Side-chain requirements of a minibinder against a STAS/SEC14 domain-containing protein

The target is a STAS/SEC14 domain-containing protein from Cytophagales, and the sequence used may be one domain of it. The site is formed mostly by loops, with contributions from neighbouring helices and a strand. The binder is a helical protein of 84 residues. All structures and effects described here come from computational prediction rather than measurement.

Target sequence: MTKELINPFGRVYLSIKEDSQNRLIYVNWMGYLTEENVKTGAKAYTQALADAGYNCVLNDTRLIIGSWDHSMDWVINEWAPSAAKAGLKRFAMLANPESFGESSASTFLNQLKSFEAKSFDNLETAKKWLAAYSTVK

Starting binder sequence: SGPEEVERLTLEALGKLVKKYGLTLDELEEAMLKTLRDLANDKSLSEEEREIAKEFIEVQEKRSPEERKAAMKDLMEMVKNHMQ

Here is the predicted structure of the unmutated complex.
């Protein structure tokens, strides 16, 4: 299953893909994001996680333009607890170390308490970390 | 980068208008469409960029009234974020 969410210009700002082979939800954010984009997207992929019965998300933020600090309070205090309730156990964040998004990712990881999360700059390493959970579980 | 450049130019133009006049959502939509039409005819832009501006117009024109309103609320937030 693949779902795409569209900004006002008709461009995809979030792609949500069910990866049944790896039993994870792969999400790929793109472009300029608003608070409403983050809320809508996070709710949509959390629902996809729950519907699939998976416990792992690969959250790819490498194509985000600018900071997503505007959504941090909501993500930490509202989304994360609800995602944990929906079954989220391991959350791999794929980020560029030289981007504005790295600061947002670091802040998120320092404040997060609802589930296990790590940052990666390489897709295959992130997948391996998630696969360790899926295999043992 | 073509679509991202057209987005950037549009957000920059709308940011100036919102800062100067404070626009309603209807006025924002009118300003967005005018901006995109101007970009579609701007000879300083590549042919690809002019075509992308036309495509962005078509996206809005195909929306239902409810979808247009939702898109303009989102666009206002994008514009305000870009002004920073």
């Amino acid at each position: 299953m693949t779902k795409e969410l569209i900004n006002p210009f008709g461009r995809v700002y979030l792609s949500i893909k069910e990866d049944s082979q790896n039993r994870l939800i792969y999400v790929n954010w793109m472009g300029y994001l608003t608070e409403e984009n983050v809320k809508t997207g996070a709710k949509a992929y959390t629902q996809a996680l729950a519907d699939a019965g998976y416990n792992c998300v690969l959250n790819d933020t490498r194509l985000i333009i600018g900071s997503w600090d505007h959504s941090m309070d909501w993500v930490i205090n509202e989304w994360a607890p609800s995602a944990a309730k929906a079954g989220l156990k391991r959350f791999a964040m794929l980020a560029n170390p030289e981007s504005f998004g790295e600061s947002s990712a670091s802040t998120f990881l320092n404040q997060l308490k609802s589930f296990e999360a790590k940052s990666f700059d390489n897709l295959e390493t992130a997948k391996k970390w998630l696969a360790a959970y899926s295999t043992v579980k | 980068s073509g679509p991202e450049e057209v987005e950037r130019l549009t957000l920059e133009a709308l940011g100036k208008l919102v800062k100067k006049y404070g626009l309603t959502l209807d006025e924002l939509e009118e300003a967005m469409l005018k901006t995109l039409r101007d970009l579609a005819n701007d000879k300083s832009l590549s042919e690809e960029e002019r075509e992308i501006a036309k495509e962005f117009i078509e996206v809005q024109e195909k929306r239902s009234p409810e979808e247009r309103k939702a898109a303009m609320k989102d666009l206002m937030e994008m514009v305000k974020n870009h002004m920073q």

In the starting model, the target loop from Asn7 to Arg11 lies against the binder's first, third and fourth helices, with target Tyr32, Thr34 and Glu35 alongside. Mutations always refer to the binder, and each mutant is compared with the parent sequence, the best design up to that point.

1. The first mutant combines E7Q and D74E. Binder Glu7 hydrogen-bonds to target Asn7, touches Phe9 and forms a salt bridge with Arg11, while binder Asp74 rests against target Pro8. The pair is predicted to strengthen binding and enters the parent sequence. Gln7 keeps the Asn7 and Phe9 contacts, and the longer Glu74 adds a hydrogen bond to target Asn37. That bond may outweigh the loss of the Arg11 salt bridges from binder positions 4 and 7, although neither mutation is tested alone.

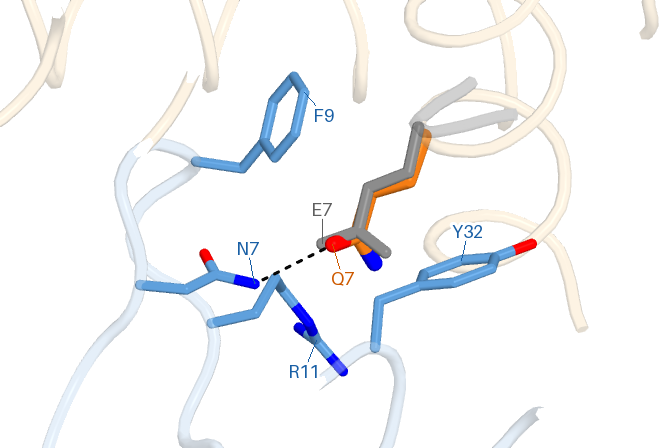
E7Q beside target Asn7, Phe9, Arg11 and Tyr32, with the old side chain gray, the new one orange and target residues blue. Here and below, any dashes link polar atoms that lie close in one sampled model; the description keeps to bonds found in a majority of the models.

2. E4F replaces a glutamate in the binder's N-terminal loop that now touches target Ile65. The mutant is predicted to bind far more tightly and becomes the parent sequence. Phe4 spans target Met30, Gly31 and Ile65, a largely nonpolar patch that probably suits an aromatic ring better than a carboxylate. Elsewhere, binder Glu55 gains a salt bridge with target Arg11, and Met78 and His82 meet target Tyr32, while binder Arg63 loses its bond to the Asn7 backbone.

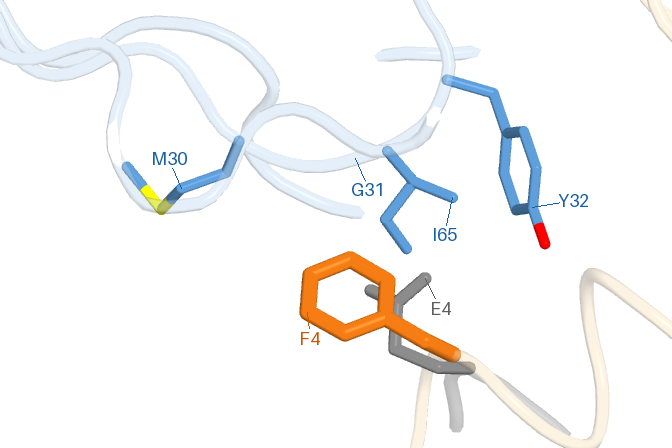
E4F with target Met30, Gly31, Tyr32 and Ile65.

3. L75I alters a leucine in the fourth helix that lies against target Pro8 and Phe9. This is predicted to be severely damaging, and the leucine stays. Ile75 reaches Pro8 but not Phe9. The two side chains are equal in size, so the likely cause is shape: isoleucine branches nearer the backbone and distributes its bulk differently.

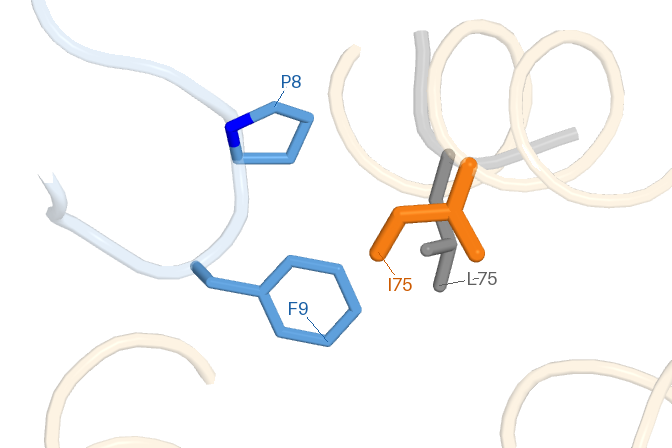
L75I with target Pro8 and Phe9.

4. T24N and I52T are introduced together. Thr24, in a binder loop, has no stable contact with the target, and Ile52, in the third helix, only grazes target Arg11. The mutant is predicted to bind better, so both mutations are carried forward. Asn24 and Thr52 are just as peripheral as their predecessors, and the contacts do not explain the gain.

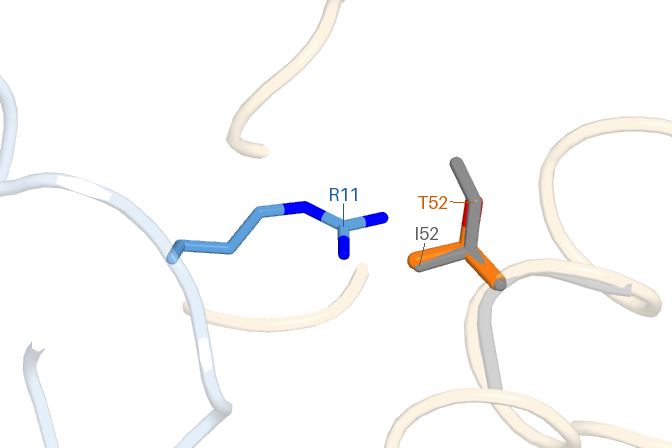
I52T near target Arg11.

5. L11A is paired with R63Y. Binder Leu11 contacts target Phe9 and Tyr32, and binder Arg63 lies along target Pro8 and hydrogen-bonds to its backbone. Predicted binding is much weaker, and the parent sequence stands. No reliable bound arrangement emerges. Alanine removes most of a hydrophobic side chain and tyrosine lacks arginine's flexible reach, so either could be responsible.

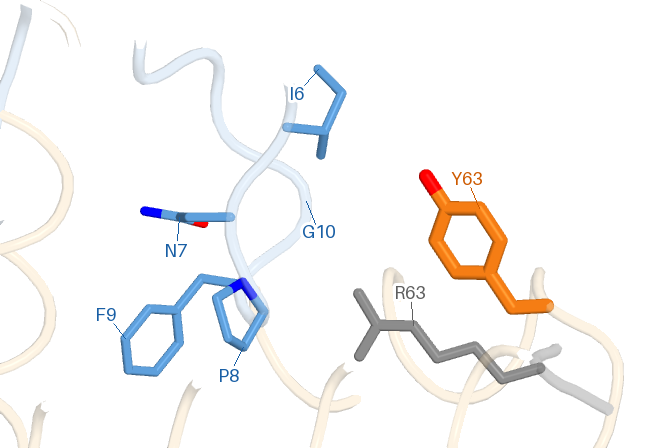
R63Y, overlaid on the earlier design's pose, with target Asn7, Pro8, Phe9 and Gly10.

6. L11M accompanies E77S. Binder Leu11 touches target Phe9 and Tyr32, while Glu77 touches target Thr34 and bonds to the backbone of Glu35, close to that residue's like charge. The combination is predicted to be tolerated, without a gain, and is not adopted. Met11 keeps only Tyr32 and Ser77 only Thr34. Binder Arg8 and Met78 lose contact with Tyr32 and Phe9 respectively, but binder Asn81, His82 and Met83 gain contacts with target His70, the Leu33 backbone and Tyr32. These additions and the relief of charge repulsion may balance the losses.

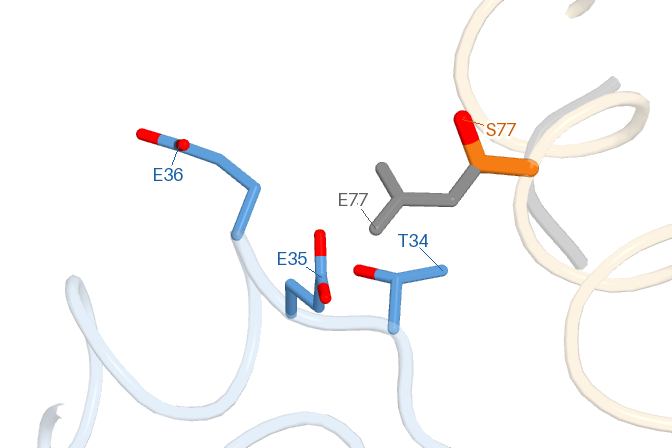
E77S with target Thr34, Glu35 and Glu36.

7. L75I is made again, now in the parent sequence carrying Asn24 and Thr52, where Leu75 still touches target Pro8 and Phe9. It is predicted to weaken binding greatly and is discarded. Ile75 again misses Phe9, and binder Ala71 also loses Pro8. The agreement between backgrounds supports the inference that leucine's shape matters here.

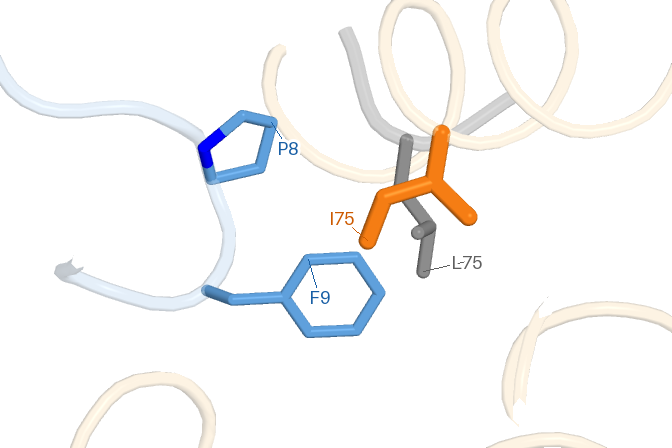
L75I in the later background, with target Pro8 and Phe9.

8. E55R reverses the charge of the third-helix residue that forms a salt bridge with target Arg11. The mutant is predicted to bind worse, so the glutamate is retained. Arg55 makes no lasting contact with the target, as might be expected when an attractive pair becomes two positive charges.

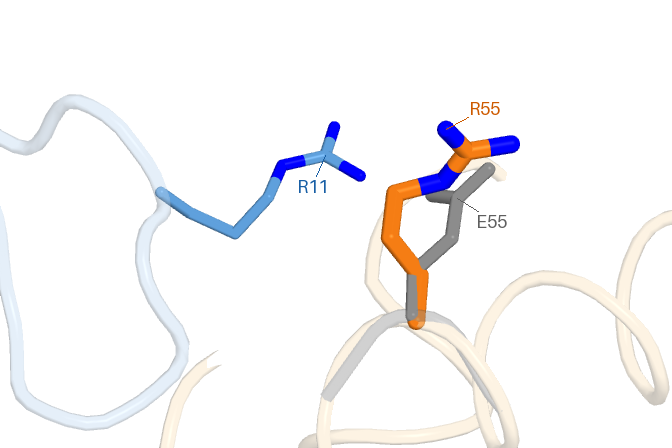
E55R with target Arg11.

9. Q7K and E74F change two polar binder residues. Gln7 bonds to target Asn7 and touches Phe9 and Tyr32, and Glu74 touches target Pro8 and bonds to Asn37. Together they are predicted to be highly damaging, and neither is kept. The model cannot place this binder with confidence. Phenylalanine cannot replace the bond to Asn37, and lysine would bring positive charge near target Arg11, but the contributions cannot be separated.

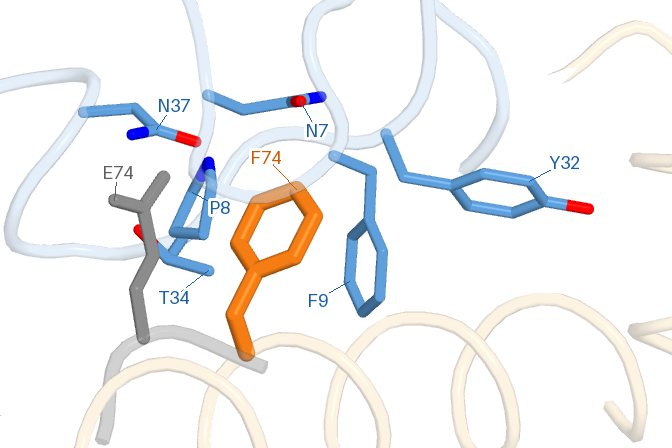
E74F with target Asn7, Pro8, Thr34 and Asn37.

10. Q7M and E55W replace the binder's hydrogen-bonding partner for target Asn7 and its salt-bridge partner for Arg11. The mutant is predicted to bind far more weakly and is set aside. Met7 still touches target Phe9 and Tyr32, and Trp55 lies against Gly10 and Arg11, but both polar interactions disappear. Binder Pro3 gains Arg11 while Phe4 loses target Met30. Nonpolar contact seems a poor substitute for these polar pairings.

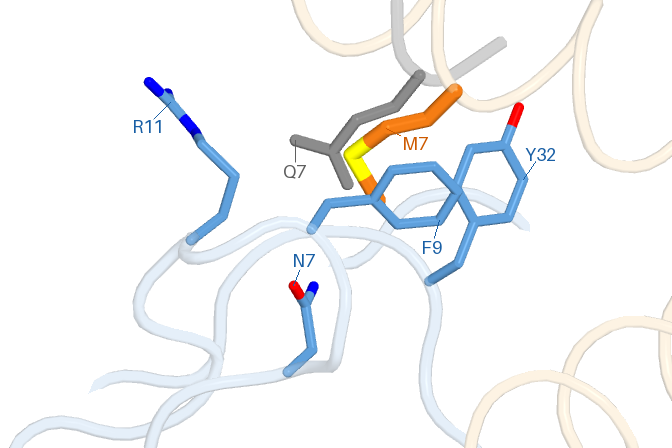
Q7M with target Asn7, Phe9, Arg11 and Tyr32.

11. V59I adds a carbon to the third-helix residue facing target Gly10. This mutation is predicted to weaken binding, and valine remains. Ile59 still touches Gly10, so the contacts give no clear explanation. A close approach to the glycine backbone may leave little room for extra bulk.

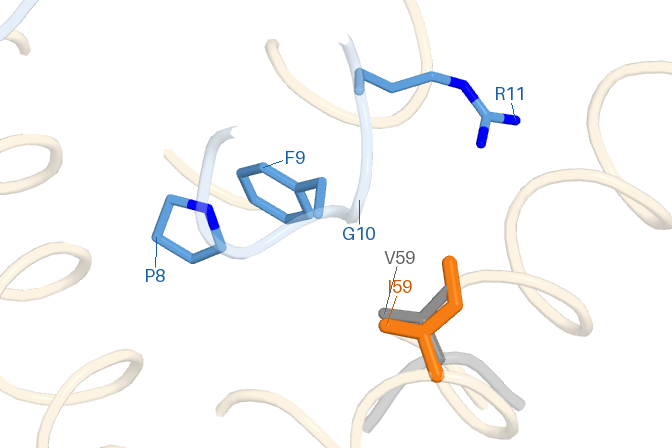
V59I beside the target loop from Pro8 to Arg11.

12. F56W is combined with E74T. Binder Phe56 sits against target Phe9 and Arg11, and Glu74 contacts target Pro8 and Asn37. The mutant is predicted to bind much worse, leaving the parent sequence unchanged. Its position on the target is uncertain. Tryptophan may crowd the loop, threonine may be too short to reach Asn37, or both may apply.

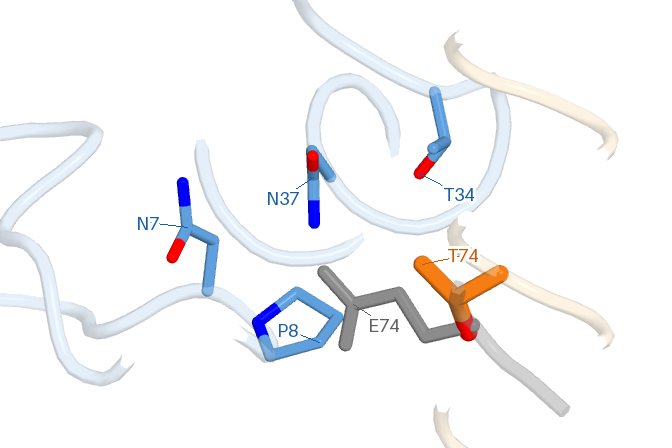
E74T with target Asn7, Pro8, Thr34 and Asn37.

13. F56M alone changes the same neighbour of target Phe9 and Arg11. Predicted binding is essentially unchanged, and the parent sequence keeps phenylalanine. Met56 preserves both contacts, and binder Gln7 now also touches Arg11. An aromatic ring therefore seems dispensable here if a flexible hydrophobic chain can fill the space.

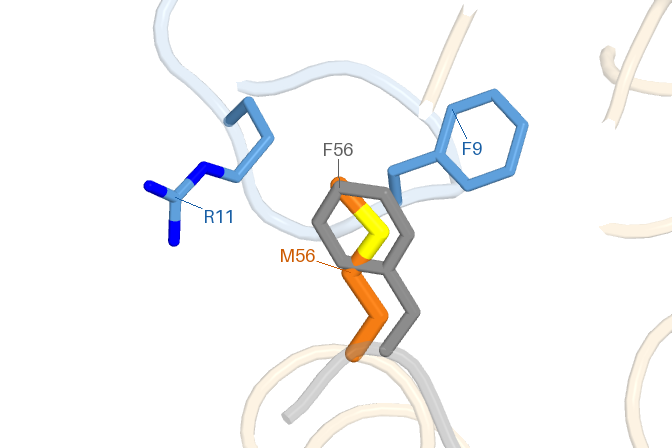
F56M with target Phe9 and Arg11.

14. F4I and E74L affect binder Phe4, which covers target Met30, Gly31 and Ile65, and Glu74, which meets target Pro8 and Asn37. The pair is predicted to weaken binding sharply and is rejected. Ile4 reaches only Ile65, and Leu74 touches Pro8 and target Glu36 without bonding to Asn37. Binder Glu55 also loses its salt bridge, although Pro3 gains contact with target Arg11. Reduced coverage and lost polar interactions may both contribute.

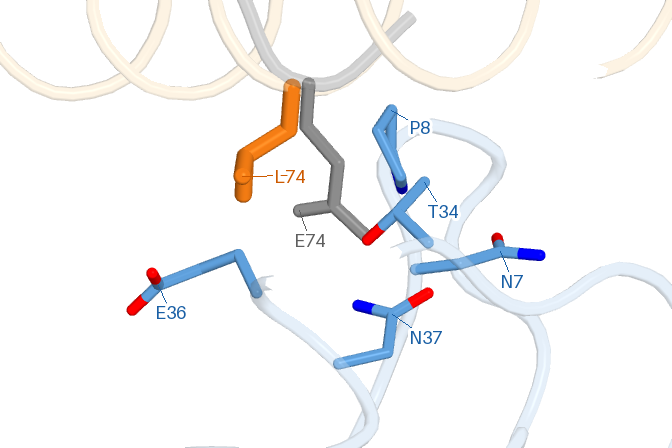
E74L with target Pro8, Thr34, Glu36 and Asn37.

15. T10L and F56L both change neighbours of target Phe9: binder Thr10 touches it from the first helix, and Phe56 touches it and Arg11 from the third. The result is predicted to be strongly damaging and is not carried forward. No dependable model of the complex is obtained. Since methionine is tolerated at position 56, loss of the ring alone is an unlikely cause; leucine's branching there or added bulk at position 10 may be at fault.

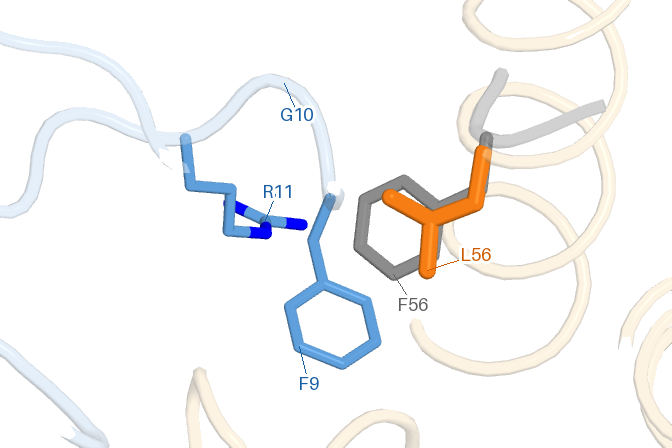
F56L with target Phe9, Gly10 and Arg11.

16. L11F enlarges the binder residue that touches target Phe9 and Tyr32. The mutant is predicted to bind much more weakly, and Leu11 is retained. Phe11 has no persistent target contact, binder Val59 and Glu77 lose their partners, and binder Met32 meets Phe9 instead. This suggests that the rigid ring does not fit where leucine or methionine can, and that the binder shifts as a result.

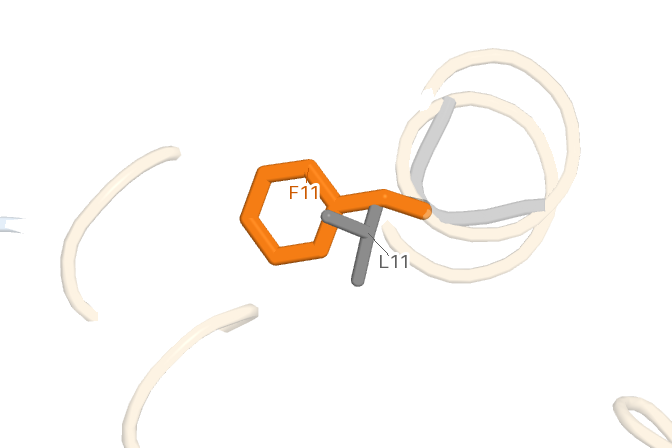
L11F, with the old binder overlaid on the new pose and no target residue near enough to draw.

17. E55M and R63Q replace binder Glu55, which pairs with target Arg11, and Arg63, which touches target Pro8 and bonds to its backbone. A large loss of binding is predicted, and the parent sequence stands. The complex cannot be modelled reliably. Methionine cannot form the salt bridge and the shorter glutamine may not reach the backbone, but neither effect is isolated.

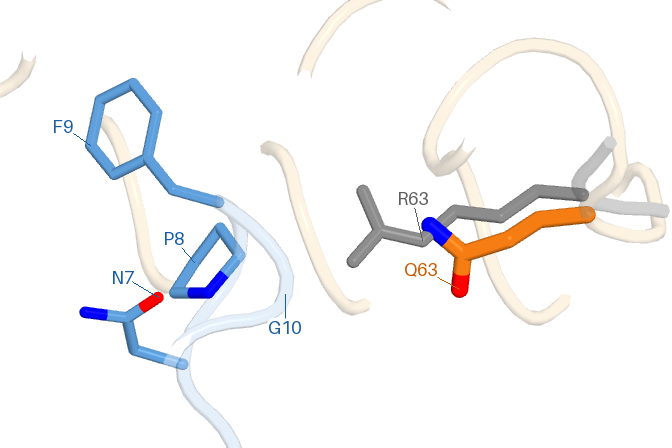
R63Q with target Asn7, Pro8, Phe9 and Gly10.

The best design overall is mutant 4, which carries E4F, E7Q, T24N, I52T and D74E. It is predicted to bind far better than the starting design, with a confidently modelled interface.

Final binder sequence: SGPFEVQRLTLEALGKLVKKYGLNLDELEEAMLKTLRDLANDKSLSEEERETAKEFIEVQEKRSPEERKAAMKELMEMVKNHMQ

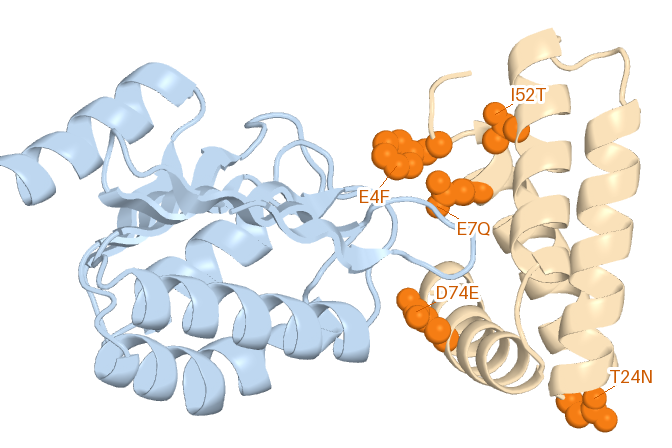
The final complex, with the target pale blue, the binder pale orange and side chains that differ from the start as orange spheres.

The predictions favor a binder that encloses target Pro8, Phe9 and Gly10 with closely fitted, mostly hydrophobic side chains. Leu11 and Leu75 meet Phe9, Val59 faces Gly10, and position 56 accepts phenylalanine or methionine. Thr10, Ala71 and Met78 complete the enclosure, although they are not tested individually. Beside this core, phenylalanine at binder position 4, covering target Met30, Gly31 and Ile65, gives the largest predicted gain.

Around these contacts, the predictions favor polar partners: Glu55 for target Arg11, Gln7 for Asn7, Glu74 for Asn37 and Arg63 for the Pro8 backbone. The evidence for the last three comes only from paired mutations, while Glu77 appears replaceable, at least alongside L11M. The changes to avoid are a positive charge at position 55, an aromatic ring at 11, isoleucine at 59 or 75, and combinations that trade the polar partners for nonpolar bulk.